# Side-chain changes in a minibinder against a winged helix DNA-binding protein

The target is a winged helix DNA-binding protein from Solirubrobacter.

Target sequence: MVTQPGLHDNDLVLWTQLLGEVLNAEILERLRAEHPRVRYSHGFLIQQLVEGPRPIGEIAENLGVTSQAVSKAVRELEALGYVERWSDPGDGRVRRVALTDSGRALLEAGRAIRAALNAELAGVLGAERAAAAASTLKAALQARGAMPAVSARRLSPSEL

Starting binder sequence: MSREERFRRAKERFERFLEPFDEEEAESPLRGFVTAYDAGMDPDEALALLRSLFELLRRRRRR

Co-folded model of the target and the binder:
């Protein structure tokens, strides 16, 4: 908690962004205790492979980056033992990428660290305050995503 | 000294604080510093805040 009130006390955007950066740094640090060479970019690629093998071109499209950038990250992850790649049986020009057992372990480590951080935050804030904060942030994201909301006022012409 | 010059000086001091971090590890703290400055925080105040937020992680950095 900030020890002195100031002009930014109610700055939801600032505090959300700063907390995000602090948590990102903590996750990376904990992950590197067992996986010392992982990078932020590796996480985005790993997430593309959760449900199974995927062509490099599809990964690039989903992430909004070039196939060259994906290929570089794949080479890095392959060298670390987290992914493997091969030519598609139906088209030799298509390269598919999949998680190895080590890649799945990296994914599970990230999940465990996030769960631990959530538990730690709940311990510091109290379970009720932690749940309320999460609910508030989720509501803010839902409003921006134009999701069909329980609140009809977000979908009415008067909202605009 | 202008706010922008004070920002550049404060950023250099924060980068020295982050010297134990490699380039990847330093990304989040640096984004945090720029975020606080862009929100209108005084550069020296932003420096003090961000050093406080990342002090524990800095101490834990080892080879």
């Amino acid at each position: 908690m900030v020890t002195q009130p100031g002009l930014h006390d109610n700055d939801l955007v600032l505090w959300t962004q700063l907390l995000g950066e602090v948590l990102n740094a903590e996750i990376l640090e904990r992950l590197r205790a067992e996986h010392p060479r992982v990078r932020y970019s590796h996480g985005f690629l790993i997430q593309q492979l959760v449900e199974g093998p995927r062509p490099i071109g599809e990964i690039a499209e989903n992430l909004g980056v070039t196939s060259q950038a994906v290929s570089k990250a794949v080479r890095e992850l392959e060298a670390l033992g987290y992914v493997e790649r091969w030519s598609d049986p139906g088209d030799g020009r298509v390269r598919r990428v999949a998680l190895t057992d080590s890649g799945r372990a990296l994914l599970e480590a990230g999940r465990a660290i996030r769960a631990a951080l959530n538990a730690e935050l709940a311990g510091v804030l109290g379970a009720e305050r932690a749940a309320a904060a999460a609910s508030t942030l989720k509501a803010a994201l839902q409003a921006r995503g134009a999701m069909p909301a329980v609140s009809a006022r977000r979908l009415s012409p008067s909202e605009l | 000294m202008s706010r922008e010059e004070r920002f550049r000086r404060a950023k250099e001091r924060f980068e020295r604080f982050l010297e134990p971090f490699d380039e990847e590890e330093a990304e989040s703290p640096l984004r945090g510093f720029v975020t606080a400055y862009d929100a209108g925080m005084d550069p020296d105040e932003a420096l003090a805040l961000l050093r406080s937020l990342f002090e524990l992680l800095r101490r834990r950095r080892r080879r």

All structures and effects on binding described here are computed predictions, not measurements.

## 1. Mutant E27S+A39E+L57P

Relative to the starting design, the first reference, E27S+A39E+L57P is predicted to impair binding severely. The mutant has no reliable pose. In the reference, binder E27 grazes target Y40, A39 rests on target L14, and L57 lies against target A25, E26 and E29. Proline may distort helix 3, and glutamate may suit a leucine neighbour poorly.

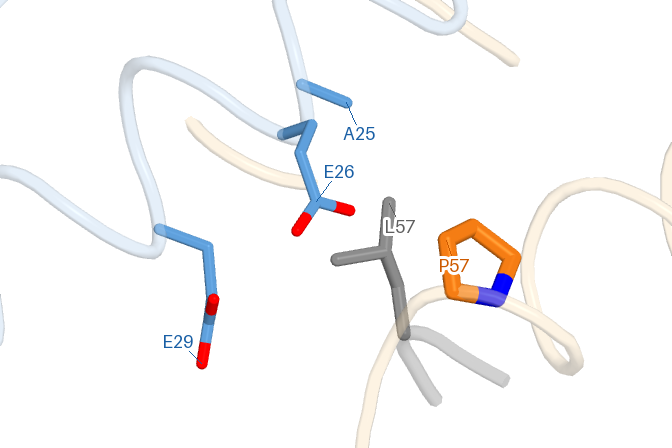
L57P overlaid on the reference pose, with the old side chain gray, the new orange, and target A25, E26 and E29 blue. Dashes in these pictures mark polar contacts in a single prediction; the discussion ignores those that don't recur across predictions.

## 2. Mutant D22G+S28H+L57M

By the model, D22G+S28H+L57M is far less likely to bind. Glycine removes the carboxylate that pairs with target R32, and histidine replaces a serine hydrogen-bonded to target E21 and Y40. The complex cannot be placed with confidence, so the cause remains open.

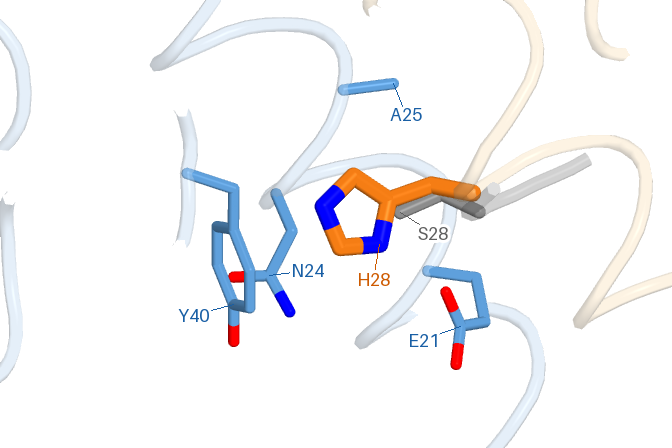
S28H beside target E21, N24, A25 and Y40.

## 3. Mutant S28F+F54W+L57M

S28F+F54W+L57M is predicted to strengthen binding. On helix 2, F28 trades serine's hydrogen bonds for packing against target N24, A25 and Y40. On helix 3, W54 still covers target E21, V22 and A25, while M57 keeps target A25 and E29 but leaves E26. Binder R61 gains a salt bridge to target E29, and binder E24 stops packing against target R32.

Burying an aromatic ring plausibly helps, although no change is isolated. All three enter the reference.

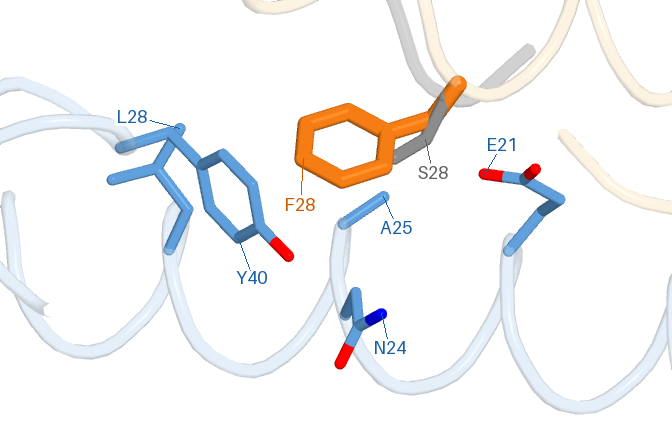
S28F among target E21, N24, A25, L28 and Y40.

## 4. Mutant E12R+T35I

Binding is predicted to improve with E12R+T35I, and both changes are carried forward. On helix 2, T35 touches only target Q17 in the reference, whereas I35 also reaches target L18, a suitable nonpolar partner. Binder position 12, on helix 1, has no lasting target contact either way, but an indirect contribution remains possible.

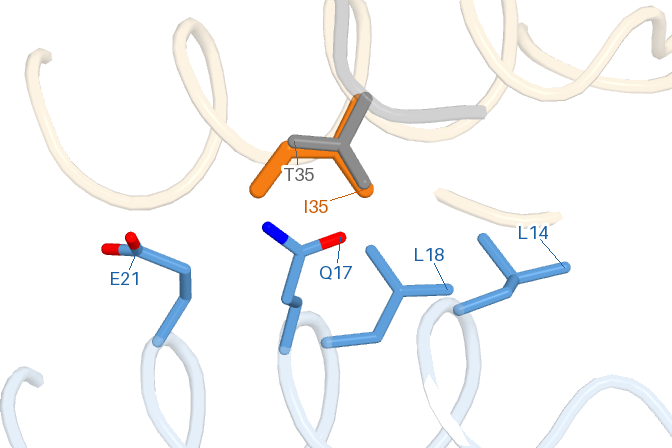
T35I near target L14, Q17, L18 and E21.

## 5. Mutant R9E+R59E

R9E+R59E leaves predicted binding essentially unchanged, and the reference stands. These positions, on helices 1 and 3, do not engage the target before or after, which probably explains why reversing their charges is tolerated.

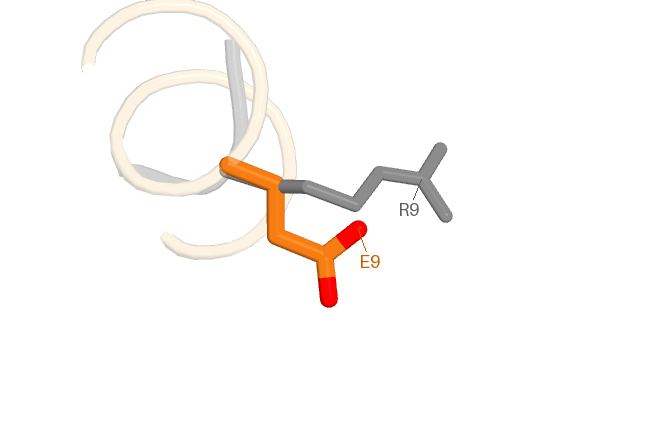
R9E, with no target residue close enough to draw.

## 6. Mutant F28V+R31A+A39F

F28V+R31A+A39F is predicted to weaken binding greatly, and no dependable pose emerges. Helix 2 loses both the ring lying against target N24, A25, L28 and Y40 and the salt bridge from binder R31 to target E21. Phenylalanine may also crowd target L14, where alanine fits.

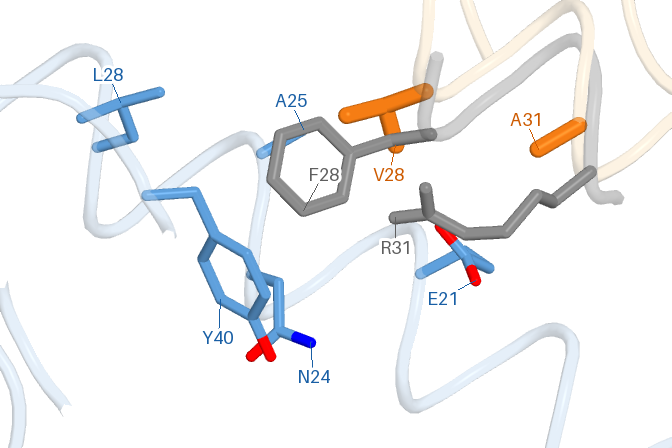
F28V+R31A with target E21, N24, A25, L28 and Y40.

## 7. Mutant F28H+W54F+M57I

The model makes F28H+W54F+M57I less likely to bind. H28 hydrogen-bonds to target E21 but loses target L28, suggesting that a polar ring suits this patch less well. F54 retains tryptophan's partners, and I57 adds target E26. Elsewhere, binder M41 leaves target H8, binder R61 loses its bridge to target E29, and binder R60 approaches the like-charged target R30. Any of these may contribute.

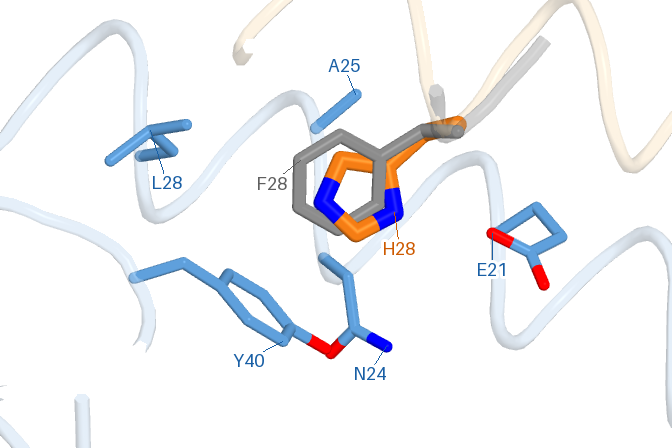
F28H facing target E21, N24, A25, L28 and Y40.

## 8. Mutant F17W+L56P+R61A

F17W+L56P+R61A is predicted to improve binding and becomes the reference. The contacts do not explain this. Binder positions 17 (helix 1) and 56 (helix 3) have no persistent target partner before or after, and R61A removes a salt bridge to target E29. Proline might reshape the end of helix 3, but that is conjecture.

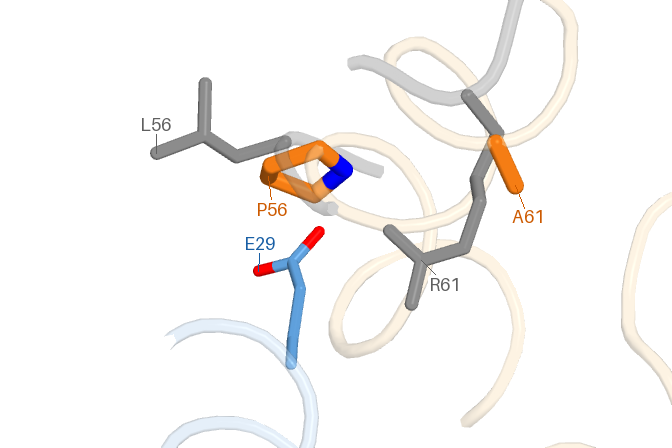
L56P+R61A shown with target E29.

## 9. Mutant D22G+F28H+W54F

With D22G+F28H+W54F, binding is predicted to weaken sharply. The binder loop loses its salt bridge from D22 to target R32, and H28 again gives up target L28 while bonding to target E21. F54 now touches only target V22, where tryptophan also spans target E21 and A25. New contacts, including a bridge from binder E24 to target R39, apparently fail to compensate.

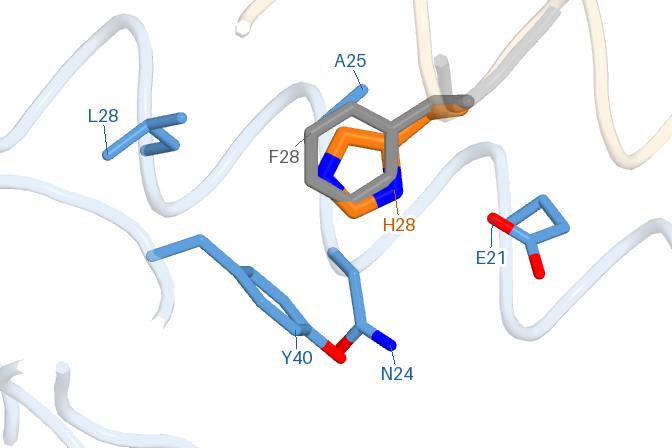
F28H amid target E21, N24, A25, L28 and Y40.

## 10. Mutant E24I+I35V+D42E

E24I+I35V+D42E is much less likely to bind, according to the model. Binder E24, on helix 2, pairs with target R32, lies against target R39 and Y40, and hydrogen-bonds to the latter's backbone. Isoleucine keeps only the packing against target R39. V35 retains target Q17 and L18, and binder loop position 42 stays out of contact, so the lost carboxylate is the likeliest cause.

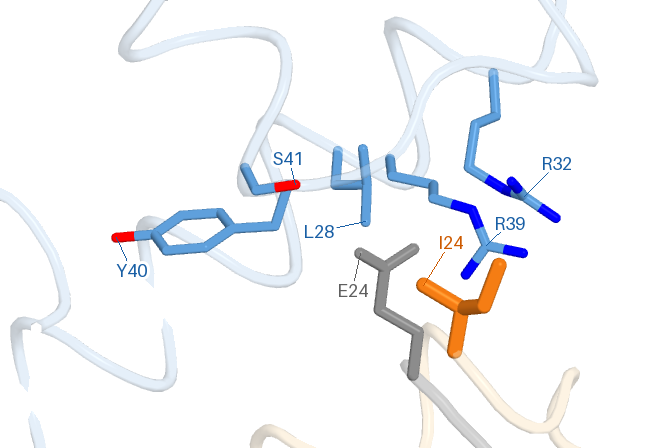
E24I beside target L28, R32, R39, Y40 and S41.

## 11. Mutant F28I+L49H

F28I+L49H is predicted to impair binding heavily. I28 touches target E21 and A25 but misses target N24, L28 and Y40, which the flat ring reaches. On helix 3, L49 sits against target W15, whereas the more polar histidine scarcely meets it. Poorer packing at either site could be responsible.

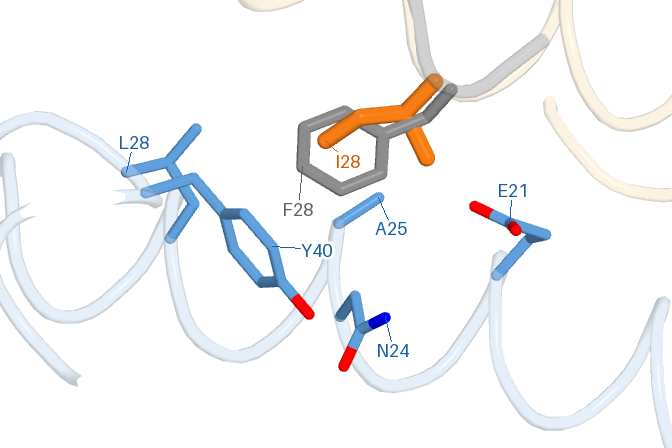
F28I near target E21, N24, A25, L28 and Y40.

## 12. Mutant E24A+M57H

Weaker binding is predicted for E24A+M57H. Alanine only brushes target L28, R32 and R39, losing glutamate's salt bridge and its bond to the target backbone. H57 keeps methionine's contact with target A25 and forms hydrogen bonds to target E26 and E29, while binder R60 adds packing against that same E29. These gains may soften the loss.

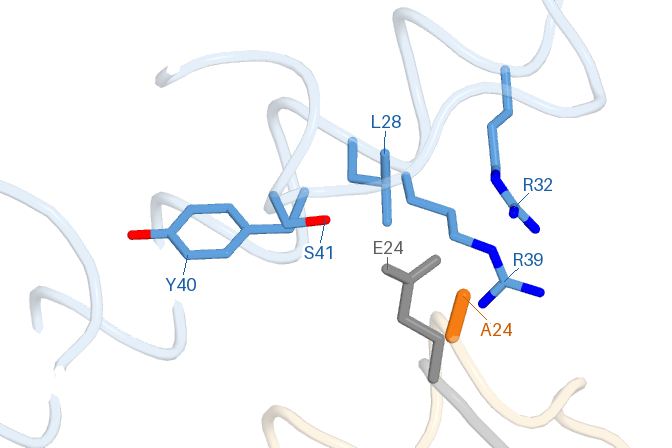
E24A with target L28, R32, R39, Y40 and S41.

## 13. Mutant G32L+D42N

In the model, G32L+D42N is far less likely to bind, and its placement is uncertain. Binder G32, on helix 2, lies just within reach of target L18 and E21, while binder D42 has no stable target contact. Leucine probably needs more room than the closely approaching helices allow.

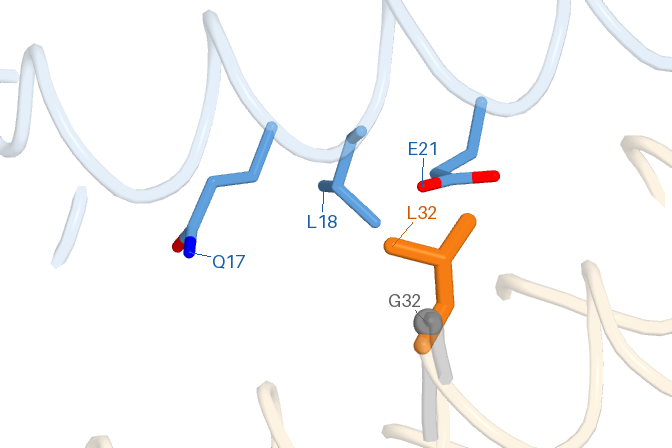
G32L opposite target Q17, L18 and E21.

## 14. Mutant F28Y+E45Y+R60H

F28Y+E45Y+R60H is predicted to weaken binding substantially. Y28 keeps target N24, A25 and Y40 but loses L28, perhaps because its hydroxyl shifts the ring. On helix 3, H60 replaces a salt bridge to target E29 with a hydrogen bond and packing, and position 45 remains uninvolved. The costs of the ring change and the lost charge cannot be separated.

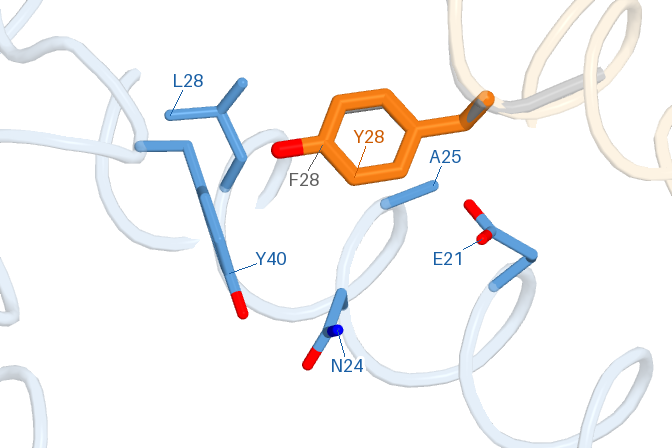
F28Y among target E21, N24, A25, L28 and Y40.

## 15. Mutant F28R+R31E+D42E

A large impairment of binding is predicted for F28R+R31E+D42E. R28 forms a salt bridge to target E21 but abandons target N24 and L28. E31 places a negative charge against target E21, probably turning attraction into repulsion. Binder E24 switches its bridge from target R32 to R39, and binder E42 makes no steady contact.

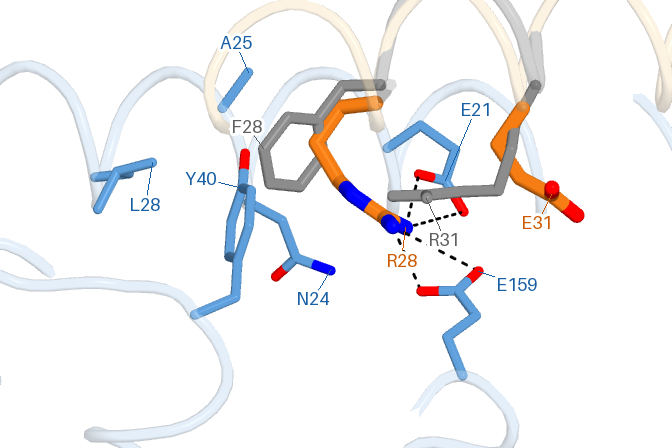
F28R+R31E with target E21, N24, A25, L28, Y40 and E159.

## 16. Mutant E24D+I35T

E24D+I35T is about as likely to bind as the reference, by the model, and is not adopted. Aspartate stops packing against target Y40 but preserves the bond to its backbone and the bridge to target R32, suggesting that the carboxylate matters more than length. T35 here reaches target Q17 and L18, just as isoleucine does, which cautions against crediting T35I alone in mutant 4.

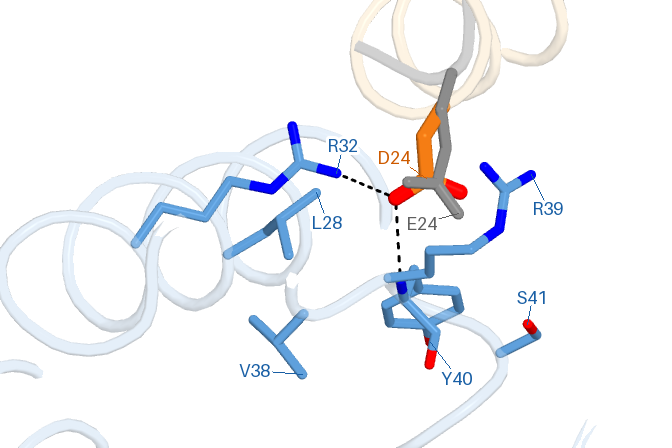
E24D near target L28, R32, V38, R39, Y40 and S41.

## 17. Mutant D22L+A39S+R60H

D22L+A39S+R60H is predicted to impair binding. Salt bridges to target R32 and E29 dwindle to glancing contacts from L22 and H60, respectively, while S39 still rests on target L14. The lost charge pairs seem the likeliest cause, despite a new bridge from binder E24 to target R39.

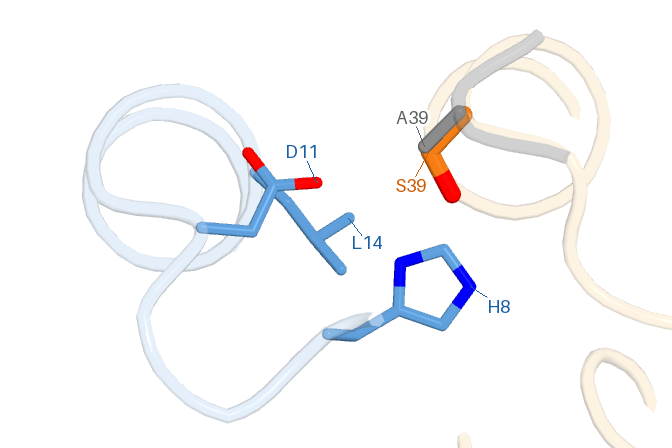
A39S beside target H8, D11 and L14.

## The final design and what the target favors

The best design is mutant 8, which carries E12R+F17W+S28F+T35I+F54W+L56P+L57M+R61A. By the model it is far more likely to bind than the starting design, and its interface is predicted with confidence.

Final sequence: MSREERFRRAKRRFERWLEPFDEEEAEFPLRGFVIAYDAGMDPDEALALLRSLWEPMRRRARR

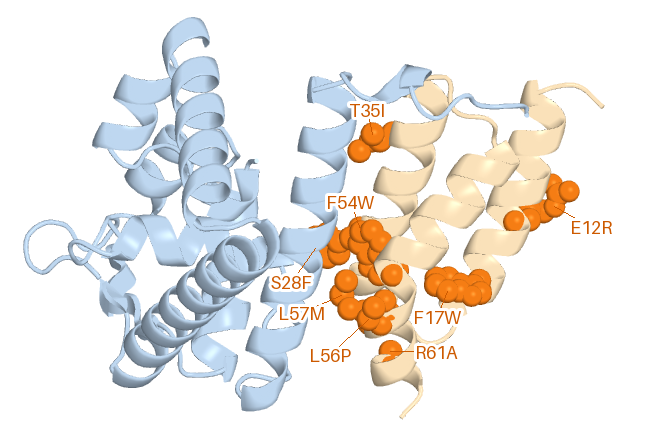
The final complex, with the target pale blue, the binder pale orange, and side chains differing from the start as orange spheres.

The predictions favor a largely nonpolar face on binder helices 2 and 3. Phenylalanine at position 28 covers target N24, A25, L28 and Y40, and tryptophan at 54 spans target E21, V22 and A25. Binder A39, L49, L53 and M57 meet target L14, W15, V22 and A25, respectively, and the binder's loop residue M41 meets target H8. Binder position 35 appears to accept isoleucine or threonine.

Around this face, the predictions favor complementary charges: acids at binder 22, 24 and 25 for target R32, and arginines at binder 31 and 60 for target E21 and E29. Either glutamate or aspartate at binder 24 can also bond to the backbone of target Y40.

They disfavor removing or reversing the tested charges at binder 22, 24, 31 and 60, replacing binder F28, making binder L49 polar, and adding bulk at binder G32 or A39. Because every mutant combines changes, each single-position preference remains an inference.